Side-chain changes in a minibinder against a heme-binding protein

The target is a heme-binding protein from Lactobacillaceae.

Target sequence: MTKYVQNRQDITLVLASQMISYGIKQATANNVQVSISVINMSGKLKAFVQMDDAAPVSVQVAIDKATSAVLLQDDSGVFESFVNDGQPAMMTTPGVLPLRGGVPIRINNSIIGAVGVSGSTSEGDLALSRSIAIYANKLIEDNQ

Starting binder sequence: SDEEKAKLERLIKAMSRMVKYMKQMYPDDEEGKELERQFERLKRNADEPDALKVGQSLFLAIFRRLAANFAAQ

Predicted starting complex, target first:
């Protein structure tokens, strides 16, 4: 039977907005200024914030990290562990930045979006992005 | 080596997720279909001495193709 339509789960604005609010609170508690992006399952920007003192470069980097997590179907930092150990040529791939700090949001075996964080240390960006993703999954689970 | 086999297994799992996403989002992409065929060949030939090197090159190609498709939207 030919399928003309299919259903896909995608992150809603409500969830993305709550992820952003939570991320701002956690960044403030950790005394860091960051940009936070939420990317939908198609790799497009769903929601975004730049904290007032987050560096201008953090804007696009947060977006690119989350986009990379969707395209990799994994944390944005796994790229380096597999292929490009110390080979900077891959850092010039346009429109993506597979650095630590992008984390997908999963339901079962499917990714519904991703979160990206930039503006602190590499480890701080990763820790915050993971914390936001865990929070998002908790909201999803509590709503069932 | 055992370390290389473990790295290849992780790499194959990562590529499997990326290929699934590529098929879902870009089902008519002929280059994507060729990359999927190369991935199936890699899985069949996972015991070959150069399998890890072939897999790393294929991972790069799949990621680059996903990025190119994304940029064209």
């Amino acid at each position: 039977m030919t399928k003309y339509v299919q259903n896909r789960q995608d992150i809603t604005l409500v969830l993305a907005s709550q992820m952003i609010s939570y991320g701002i609170k956690q960044a403030t508690a950790n005394n860091v200024q960051v940009s936070i992006s939420v990317i939908n399952m198609s790799g497009k920007l769903k929601a975004f914030v730049q904290m007032d003192d987050a560096a201008p470069v953090s804007v696009q980097v947060a977006i690119d990290k989350a986009t990379s997590a969707v395209l990799l179907q994994d944390d944005s930092g796994v790229f380096e562990s597999f292929v490009n150990d110390g080979q900077p040529a891959m850092m010039t791939t346009p429109g993506v930045l597979p650095l630590r700090g992008g984390v997908p949001i999963r339901i079962n075996n499917s990714i519904i979006g991703a979160v990206g964080v930039s503006g602190s240390t590499s480890e701080g960006d990763l820790a915050l992005s993971r914390s936001i993703a865990i929070y998002a999954n908790k909201l999803i689970e509590d709503n069932q | 080596s055992d370390e290389e086999k473990a790295k290849l297994e992780r790499l194959i799992k990562a590529m499997s997720r990326m290929v699934k996403y590529m098929k879902q989002m870009y089902p008519d992409d002929e280059e994507g279909k060729e990359l999927e065929r190369q991935f199936e060949r890699l899985k069949r030939n996972a015991d070959e001495p150069d399998a890890l090197k072939v897999g790393q090159s294929l991972f790069l190609a799949i990621f680059r193709r996903l990025a190119a498709n994304f940029a064209a939207q």

Every structure described here, and every gain, loss or lack of effect, is a computational estimate and not a measurement.

Q: What happens when the binder takes M25Q, in helix 1?

A: The change is predicted to be tolerated, with no clear gain, so the starting sequence remains the working design. Methionine rests against the target's M41 and S42, whereas glutamine only grazes them and R8. Elsewhere, binder A67 picks up target V96. Close packing at position 25 appears dispensable.

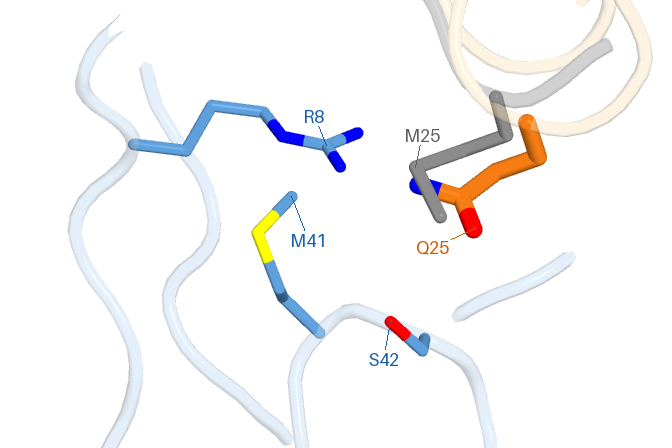
M25Q beside target R8, M41 and S42, with the old side chain gray, the new one orange and target residues blue. Each close-up shows one of several predicted models, with close polar atoms joined by dashes; the discussion ignores those that don't recur across predictions.

Q: How does F63K, in helix 3, fare?

A: Predicted affinity is far lower, and F63 stays. The phenylalanine lies among the target's L71, L72, F79 and V96, and with lysine the binder cannot be placed reliably. The likely reason is the cost of burying a charge in so hydrophobic a patch.

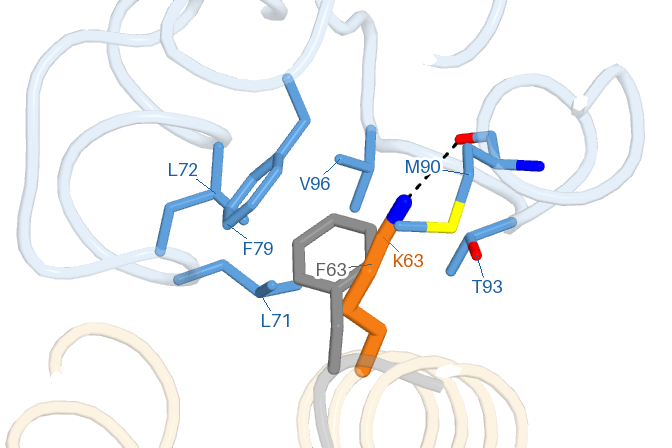
F63K among target L71, L72, F79 and V96.

Q: What about K20R and Y21R in helix 1, together with L60N in helix 3?

A: This variant ranks far lower and is dropped. Binder K20 has no lasting partner, but Y21 hydrogen-bonds to the backbone of target M41 and leans on V70 and Q73, while binder L60 covers target F79, V83 and M90. No dependable complex emerges after the changes. Losing either the ring or the leucine could be responsible, and this step cannot separate them.

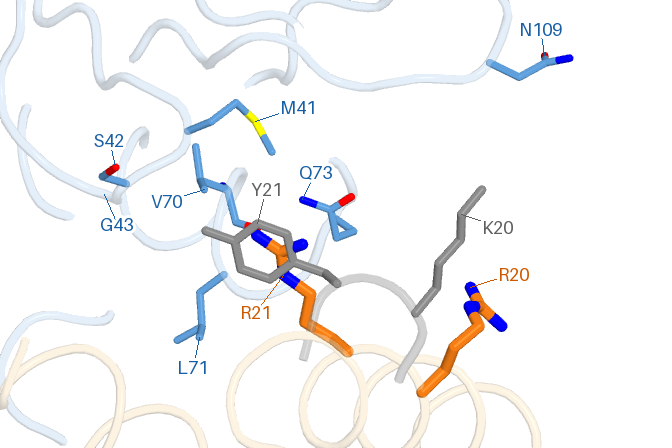
Y21R and K20R near target M41, V70, L71 and Q73.

Q: Does Q24E, which adds a negative charge to helix 1, make a difference?

A: Predicted affinity is about the same, and the working design keeps Q24. The glutamine lies against target R8 and hydrogen-bonds to it through its own backbone. Glutamate only brushes target Q6 and R8, and binder L66 loses contact with target L71. An acid near an arginine might suggest a salt bridge, but none appears.

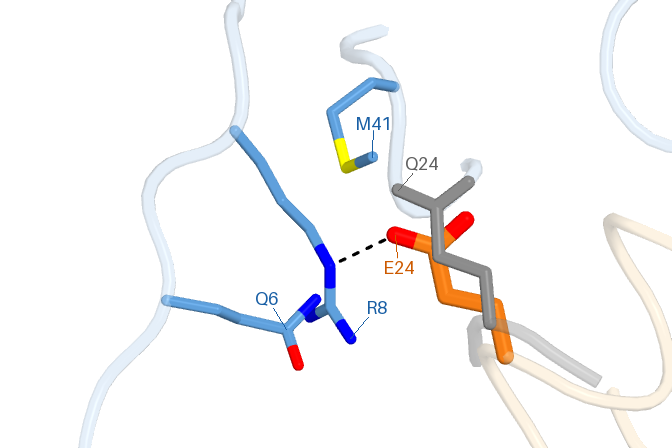
Q24E with target Q6, R8 and M41.

Q: Suppose K7R in helix 1 comes with Q56T and F70Q in helix 3. What follows?

A: The result is superior by the score, and all three changes enter the working design. Binder F70 sits against target G43, T67 and L71. Glutamine keeps the G43 and L71 contacts, hydrogen-bonds to the G43 backbone, and bonds through its own backbone to target K44. Binder F63 also reaches target P98.

There are losses too. R7 lacks the salt bridge from K7 to target D85, T56 lacks the bond from Q56 to the target's F82 backbone, and binder Q73 eases off target K44. The new hydrogen bonds may outweigh these, but no single change can be credited.

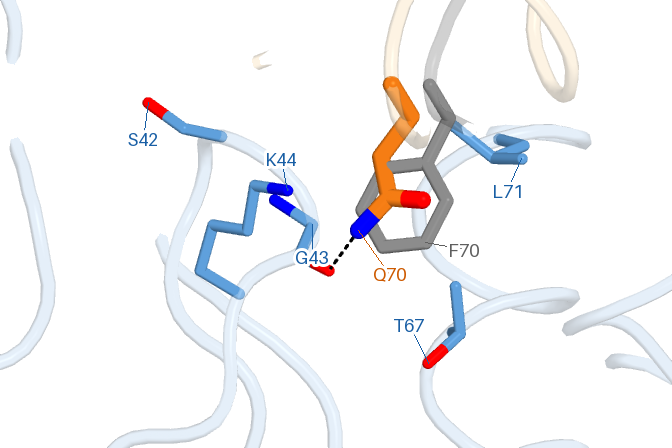
F70Q next to target G43, K44, T67 and L71.

Q: What does A71F do, near the end of helix 3?

A: It is predicted to be severely damaging and is not kept. Alanine makes no consistent contact, and phenylalanine reaches target G95. Other contacts appear, including a salt bridge from binder R7 to target D85, but binder R10 and A14 leave target F82, and binder L60 leaves target F79. The bulky ring may shift the binder at the expense of packing elsewhere.

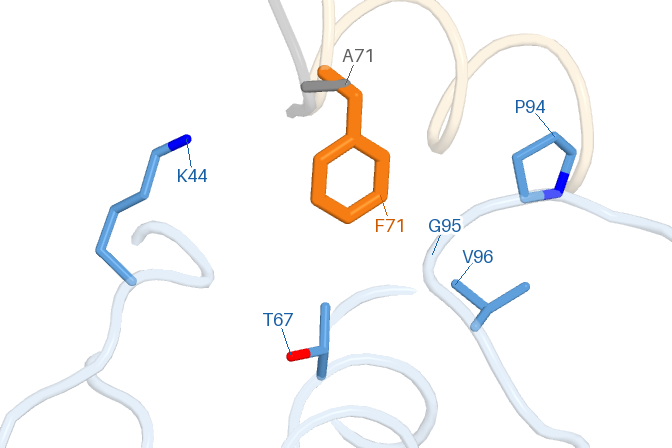
A71F facing target P94, G95 and V96.

Q: Where do R7Q, R10K and Q70M leave the design?

A: It ranks lower, so none is adopted. Position 7 gives up its light touch on the target, and K10 merely skims target V78 where R10 lay on F82. Methionine at 70 fits against target G43, T67 and L71 and retains the backbone bond to K44, but cannot replace glutamine's bond to G43. That is consistent with a useful polar contact at 70, although reduced packing on target F82 could matter as much.

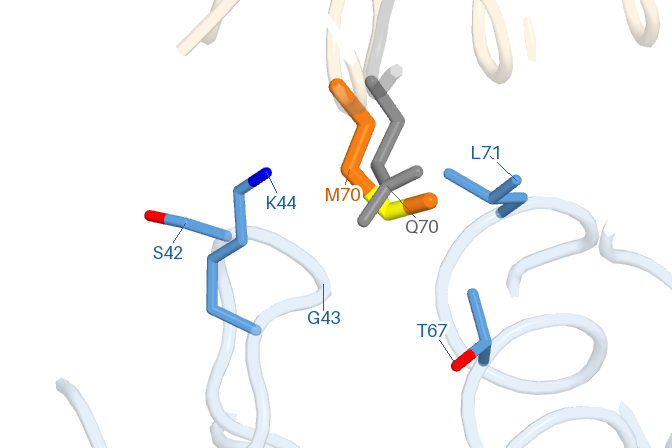
Q70M alongside target G43, K44, T67 and L71.

Q: And the combination of R10M, M25F and F63Y?

A: Predicted affinity is lower, and the working design stands. M10 still meets target F82, and F25 still meets target M41 and S42, though not R8. Y63 gains a hydrogen bond to target S68 while losing L71 and P98. The hydroxyl may be a poor trade for nonpolar packing, but its effect is not isolated.

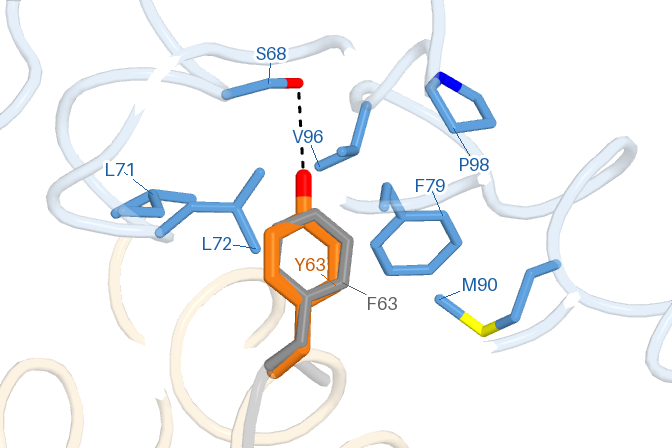
F63Y amid target S68, L71, L72, F79, V96 and P98.

Q: What comes of A14L, a larger side chain in helix 1?

A: This change is predicted to be advantageous and joins the working design. Alanine touches only target F82, while leucine spans F82 and D74. Binder R7 also settles against target F82. Leucine probably fills space that the methyl group leaves open, covering more of the aromatic ring.

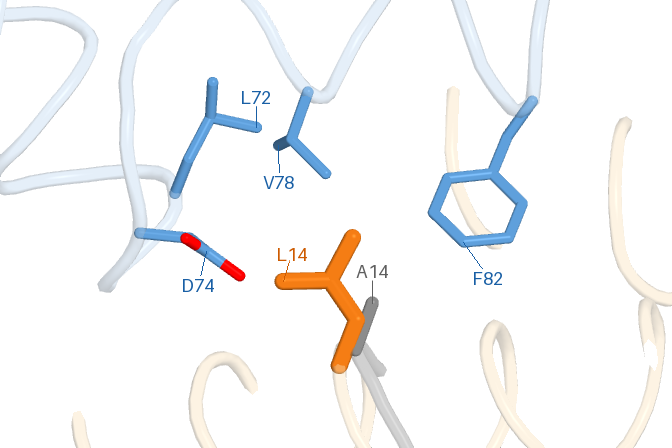
A14L with target L72, D74, V78 and F82.

Q: How do R10E, R17L and F63Y compare with this working design?

A: They are far inferior by the score and are discarded. Binder R10 lies on target F82, and R17 forms a salt bridge with target D74 and a hydrogen bond to the target's Q73 backbone. Leucine would remove a positive charge near target R106, but can make neither polar link. The variant has no trustworthy bound arrangement. Since the earlier variant carrying F63Y had one, suspicion falls on the arginine replacements, without proof.

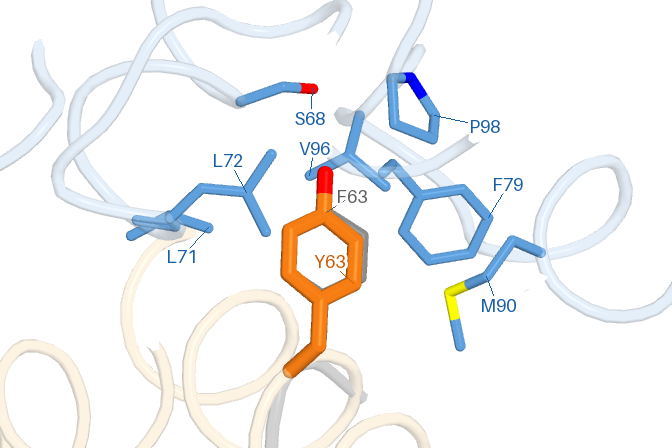
F63Y near target S68, L72, F79 and V96, with the variant laid onto the earlier design's pose.

Q: What is the effect of R7M and L14N, plus Q73R at the binder's tip?

A: Predicted affinity falls sharply, and the set is rejected. N14 hydrogen-bonds to the backbone of target L72 but gives up leucine's packing on D74 and F82. M7 loses the bond to the target's S81 backbone, while binder position 73 stays only faintly in touch with target K44. Binder helix 3 also loses contacts with target F79 and V83. One new hydrogen bond seems unable to repay these combined losses.

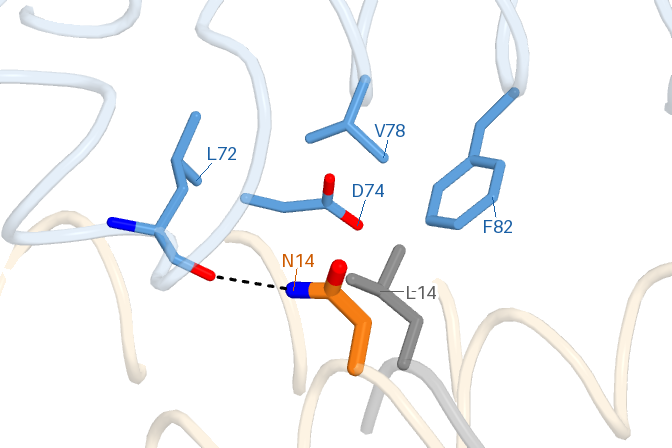
L14N beside target L72, D74, V78 and F82.

Q: Take L66Y alone, in helix 3. How does it rank?

A: Far lower, so L66 remains. Leucine sits against target L71, and with tyrosine the prediction settles on no reliable complex. There are thus no new contacts to explain the result, though a longer, rigid ring with a polar tip may simply not fit.

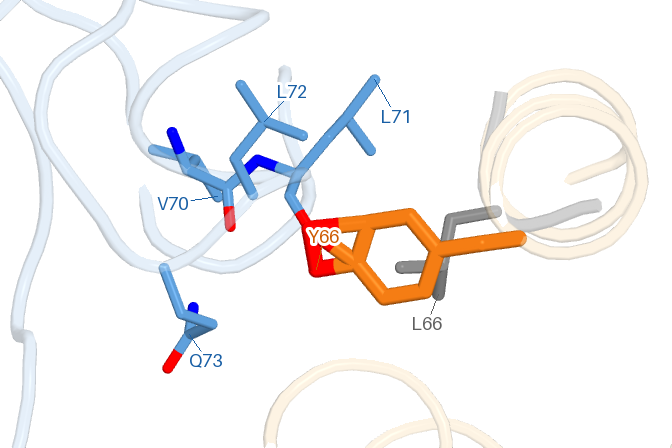
L66Y by target V70, L71, L72 and Q73.

Q: What if R17Q, M18F and F59I arrive together?

A: The trio is predicted to be highly damaging and is left behind. Glutamine cannot keep the salt bridge from R17 to target D74. Binder M18 and F59 both touch target L72, and F59 also meets F79, F82 and V83, so the other changes reshape one hydrophobic surface from two helices. The variant's placement is uncertain, and any of the three could contribute.

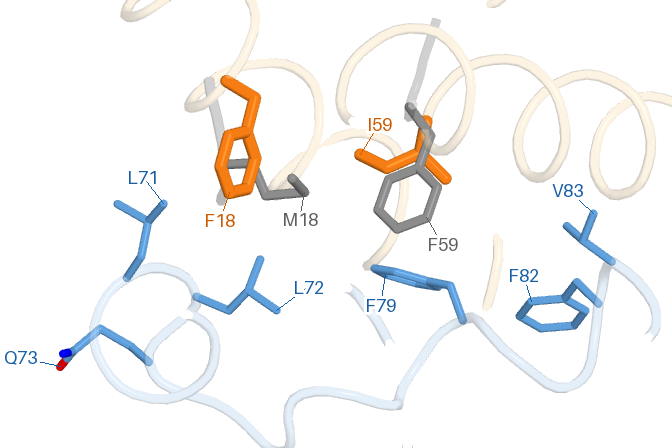
F59I and M18F around target L72, F79, F82 and V83.

Q: F63L swaps an aromatic side chain for an aliphatic one. With what result?

A: The variant is inferior by the score, and phenylalanine is retained. F63 now contacts target L71, L72, F79, M90, V96 and P98, of which leucine holds only L72 and V96. Binder R7 and F59 also come off target F82. Leucine preserves a bound arrangement where lysine did not, but appears too small to fill the site.

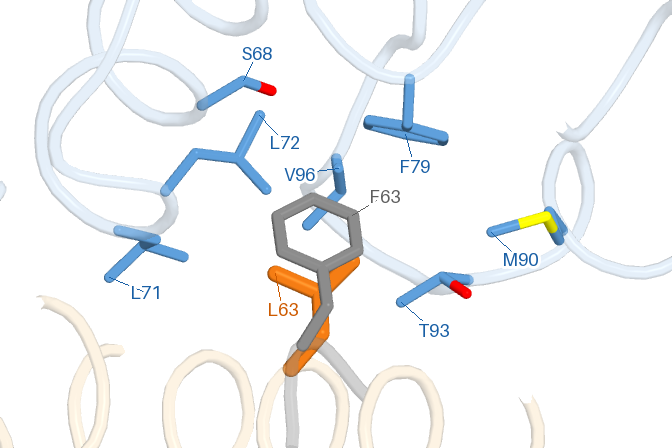
F63L surrounded by target L71, L72, F79, M90 and V96.

Q: How does the design respond to F59H, L66Y and A67L, all in helix 3?

A: Its predicted affinity is much lower, and nothing carries forward. Binder F59 nestles among target L72, F79, F82 and V83, while L66 meets target L71 and A67 meets target V96. The variant yields no convincing complex. L66Y was very costly alone, so this step says little about the more polar ring at 59 or the extra bulk at 67.

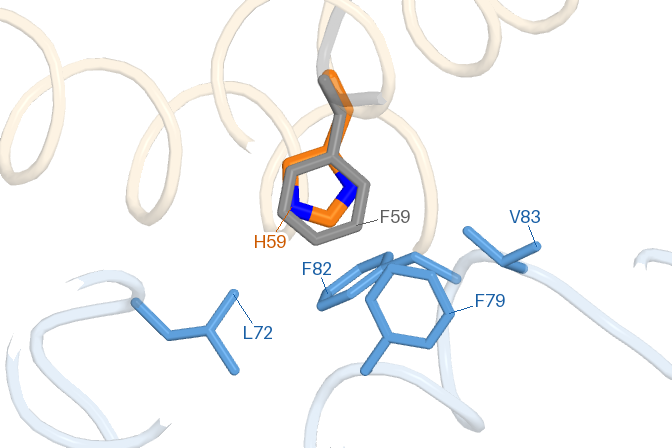
F59H with target L72, F79, F82 and V83, the variant superimposed on the earlier design's pose.

Q: What does L14Y bring to helix 1?

A: A far lower rank, so L14 is kept. Tyrosine still touches target F82 but exchanges D74 for V78. Binder R7 and R10 both lose target F82, and R7 trades its bond to the target's S81 backbone for contact with D85. With alanine and asparagine also considered, this site seems to prefer a medium-sized nonpolar side chain.

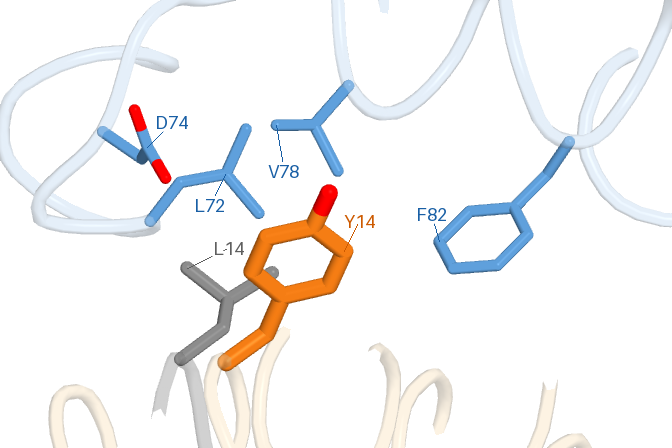
L14Y near target L72, D74, V78 and F82.

Q: F59Y adds a hydroxyl in helix 3. What is the outcome?

A: It is predicted to be strongly damaging, and F59 stays. Tyrosine keeps target L72, F79 and F82, but both it and binder L60 lose target V83. These modest differences do not fully explain so large a drop. A hydroxyl stranded in nonpolar surroundings is a plausible cause.

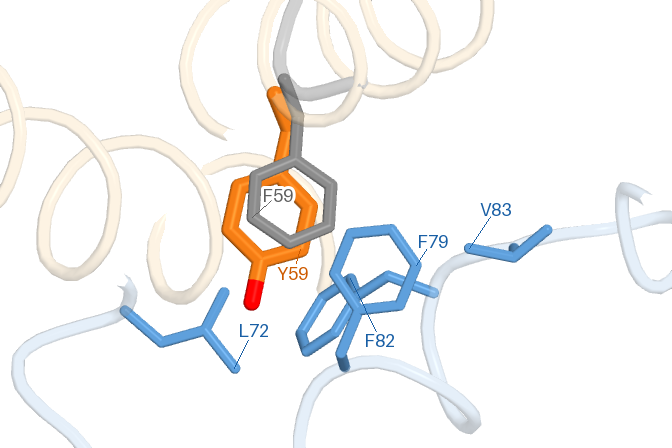
F59Y among target L72, F79, F82 and V83.

Q: How does Y21K, in helix 1, turn out?

A: It is far inferior by the score and is set aside. Tyrosine lays its ring on target V70, L71 and Q73 and hydrogen-bonds to the M41 backbone. With lysine there is no credible placement, as in the earlier combination containing Y21R. A flexible, charged chain probably cannot supply both the flat surface and the well-positioned hydrogen bond.

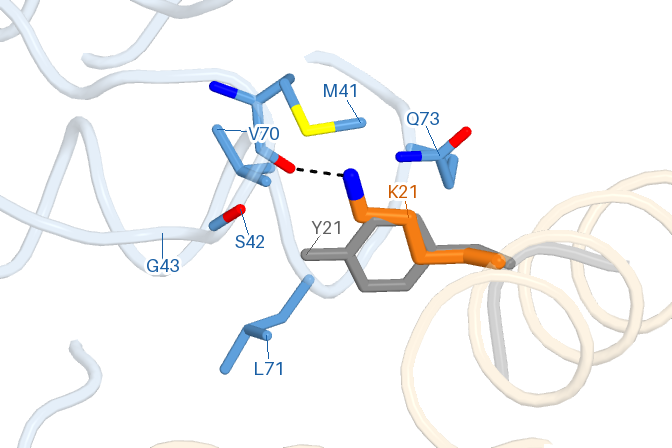
Y21K next to target M41, V70, L71 and Q73.

The best design overall carries K7R, A14L, Q56T and F70Q. It ranks far higher than the start, and its interface is predicted with confidence.

Final binder sequence: SDEEKARLERLIKLMSRMVKYMKQMYPDDEEGKELERQFERLKRNADEPDALKVGTSLFLAIFRRLAANQAAQ

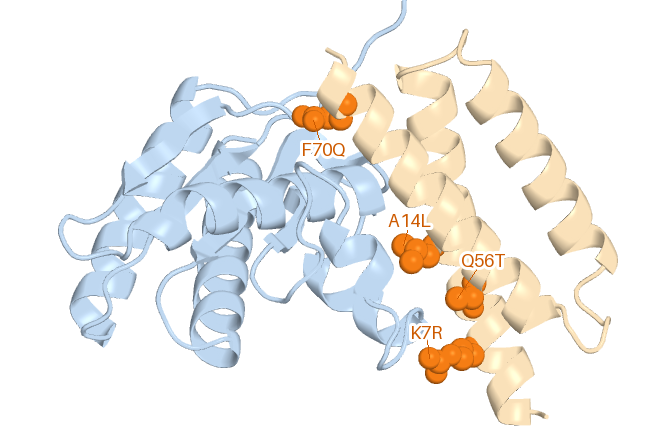
The whole final complex, with the target pale blue, the binder pale orange and side chains that differ from the start as orange spheres.

For this target, the predictions favor a closely fitted hydrophobic face on binder helix 3. F59 and F63, supported by L60, L66 and A67, cover the target's L71, L72, F79, F82, V83, M90 and V96. Single changes support phenylalanine at 59 and 63 and leucine at 66. On binder helix 1, they support leucine at 14, against target F82, and tyrosine at 21, which combines packing with a hydrogen bond.

Around this core, the favored designs keep binder R17 paired with target D74, R7 and R10 against target F82, and Q70 bonded to target G43 and K44, although that evidence comes from combined changes. Binder positions 24 and 25 tolerate the polar replacements tried. The predictions disfavor charge or reduced size at 63, a hydroxyl at 59, a basic chain at 21, and aromatic bulk at 14, 66 or 71, even where the new side chain finds a contact of its own.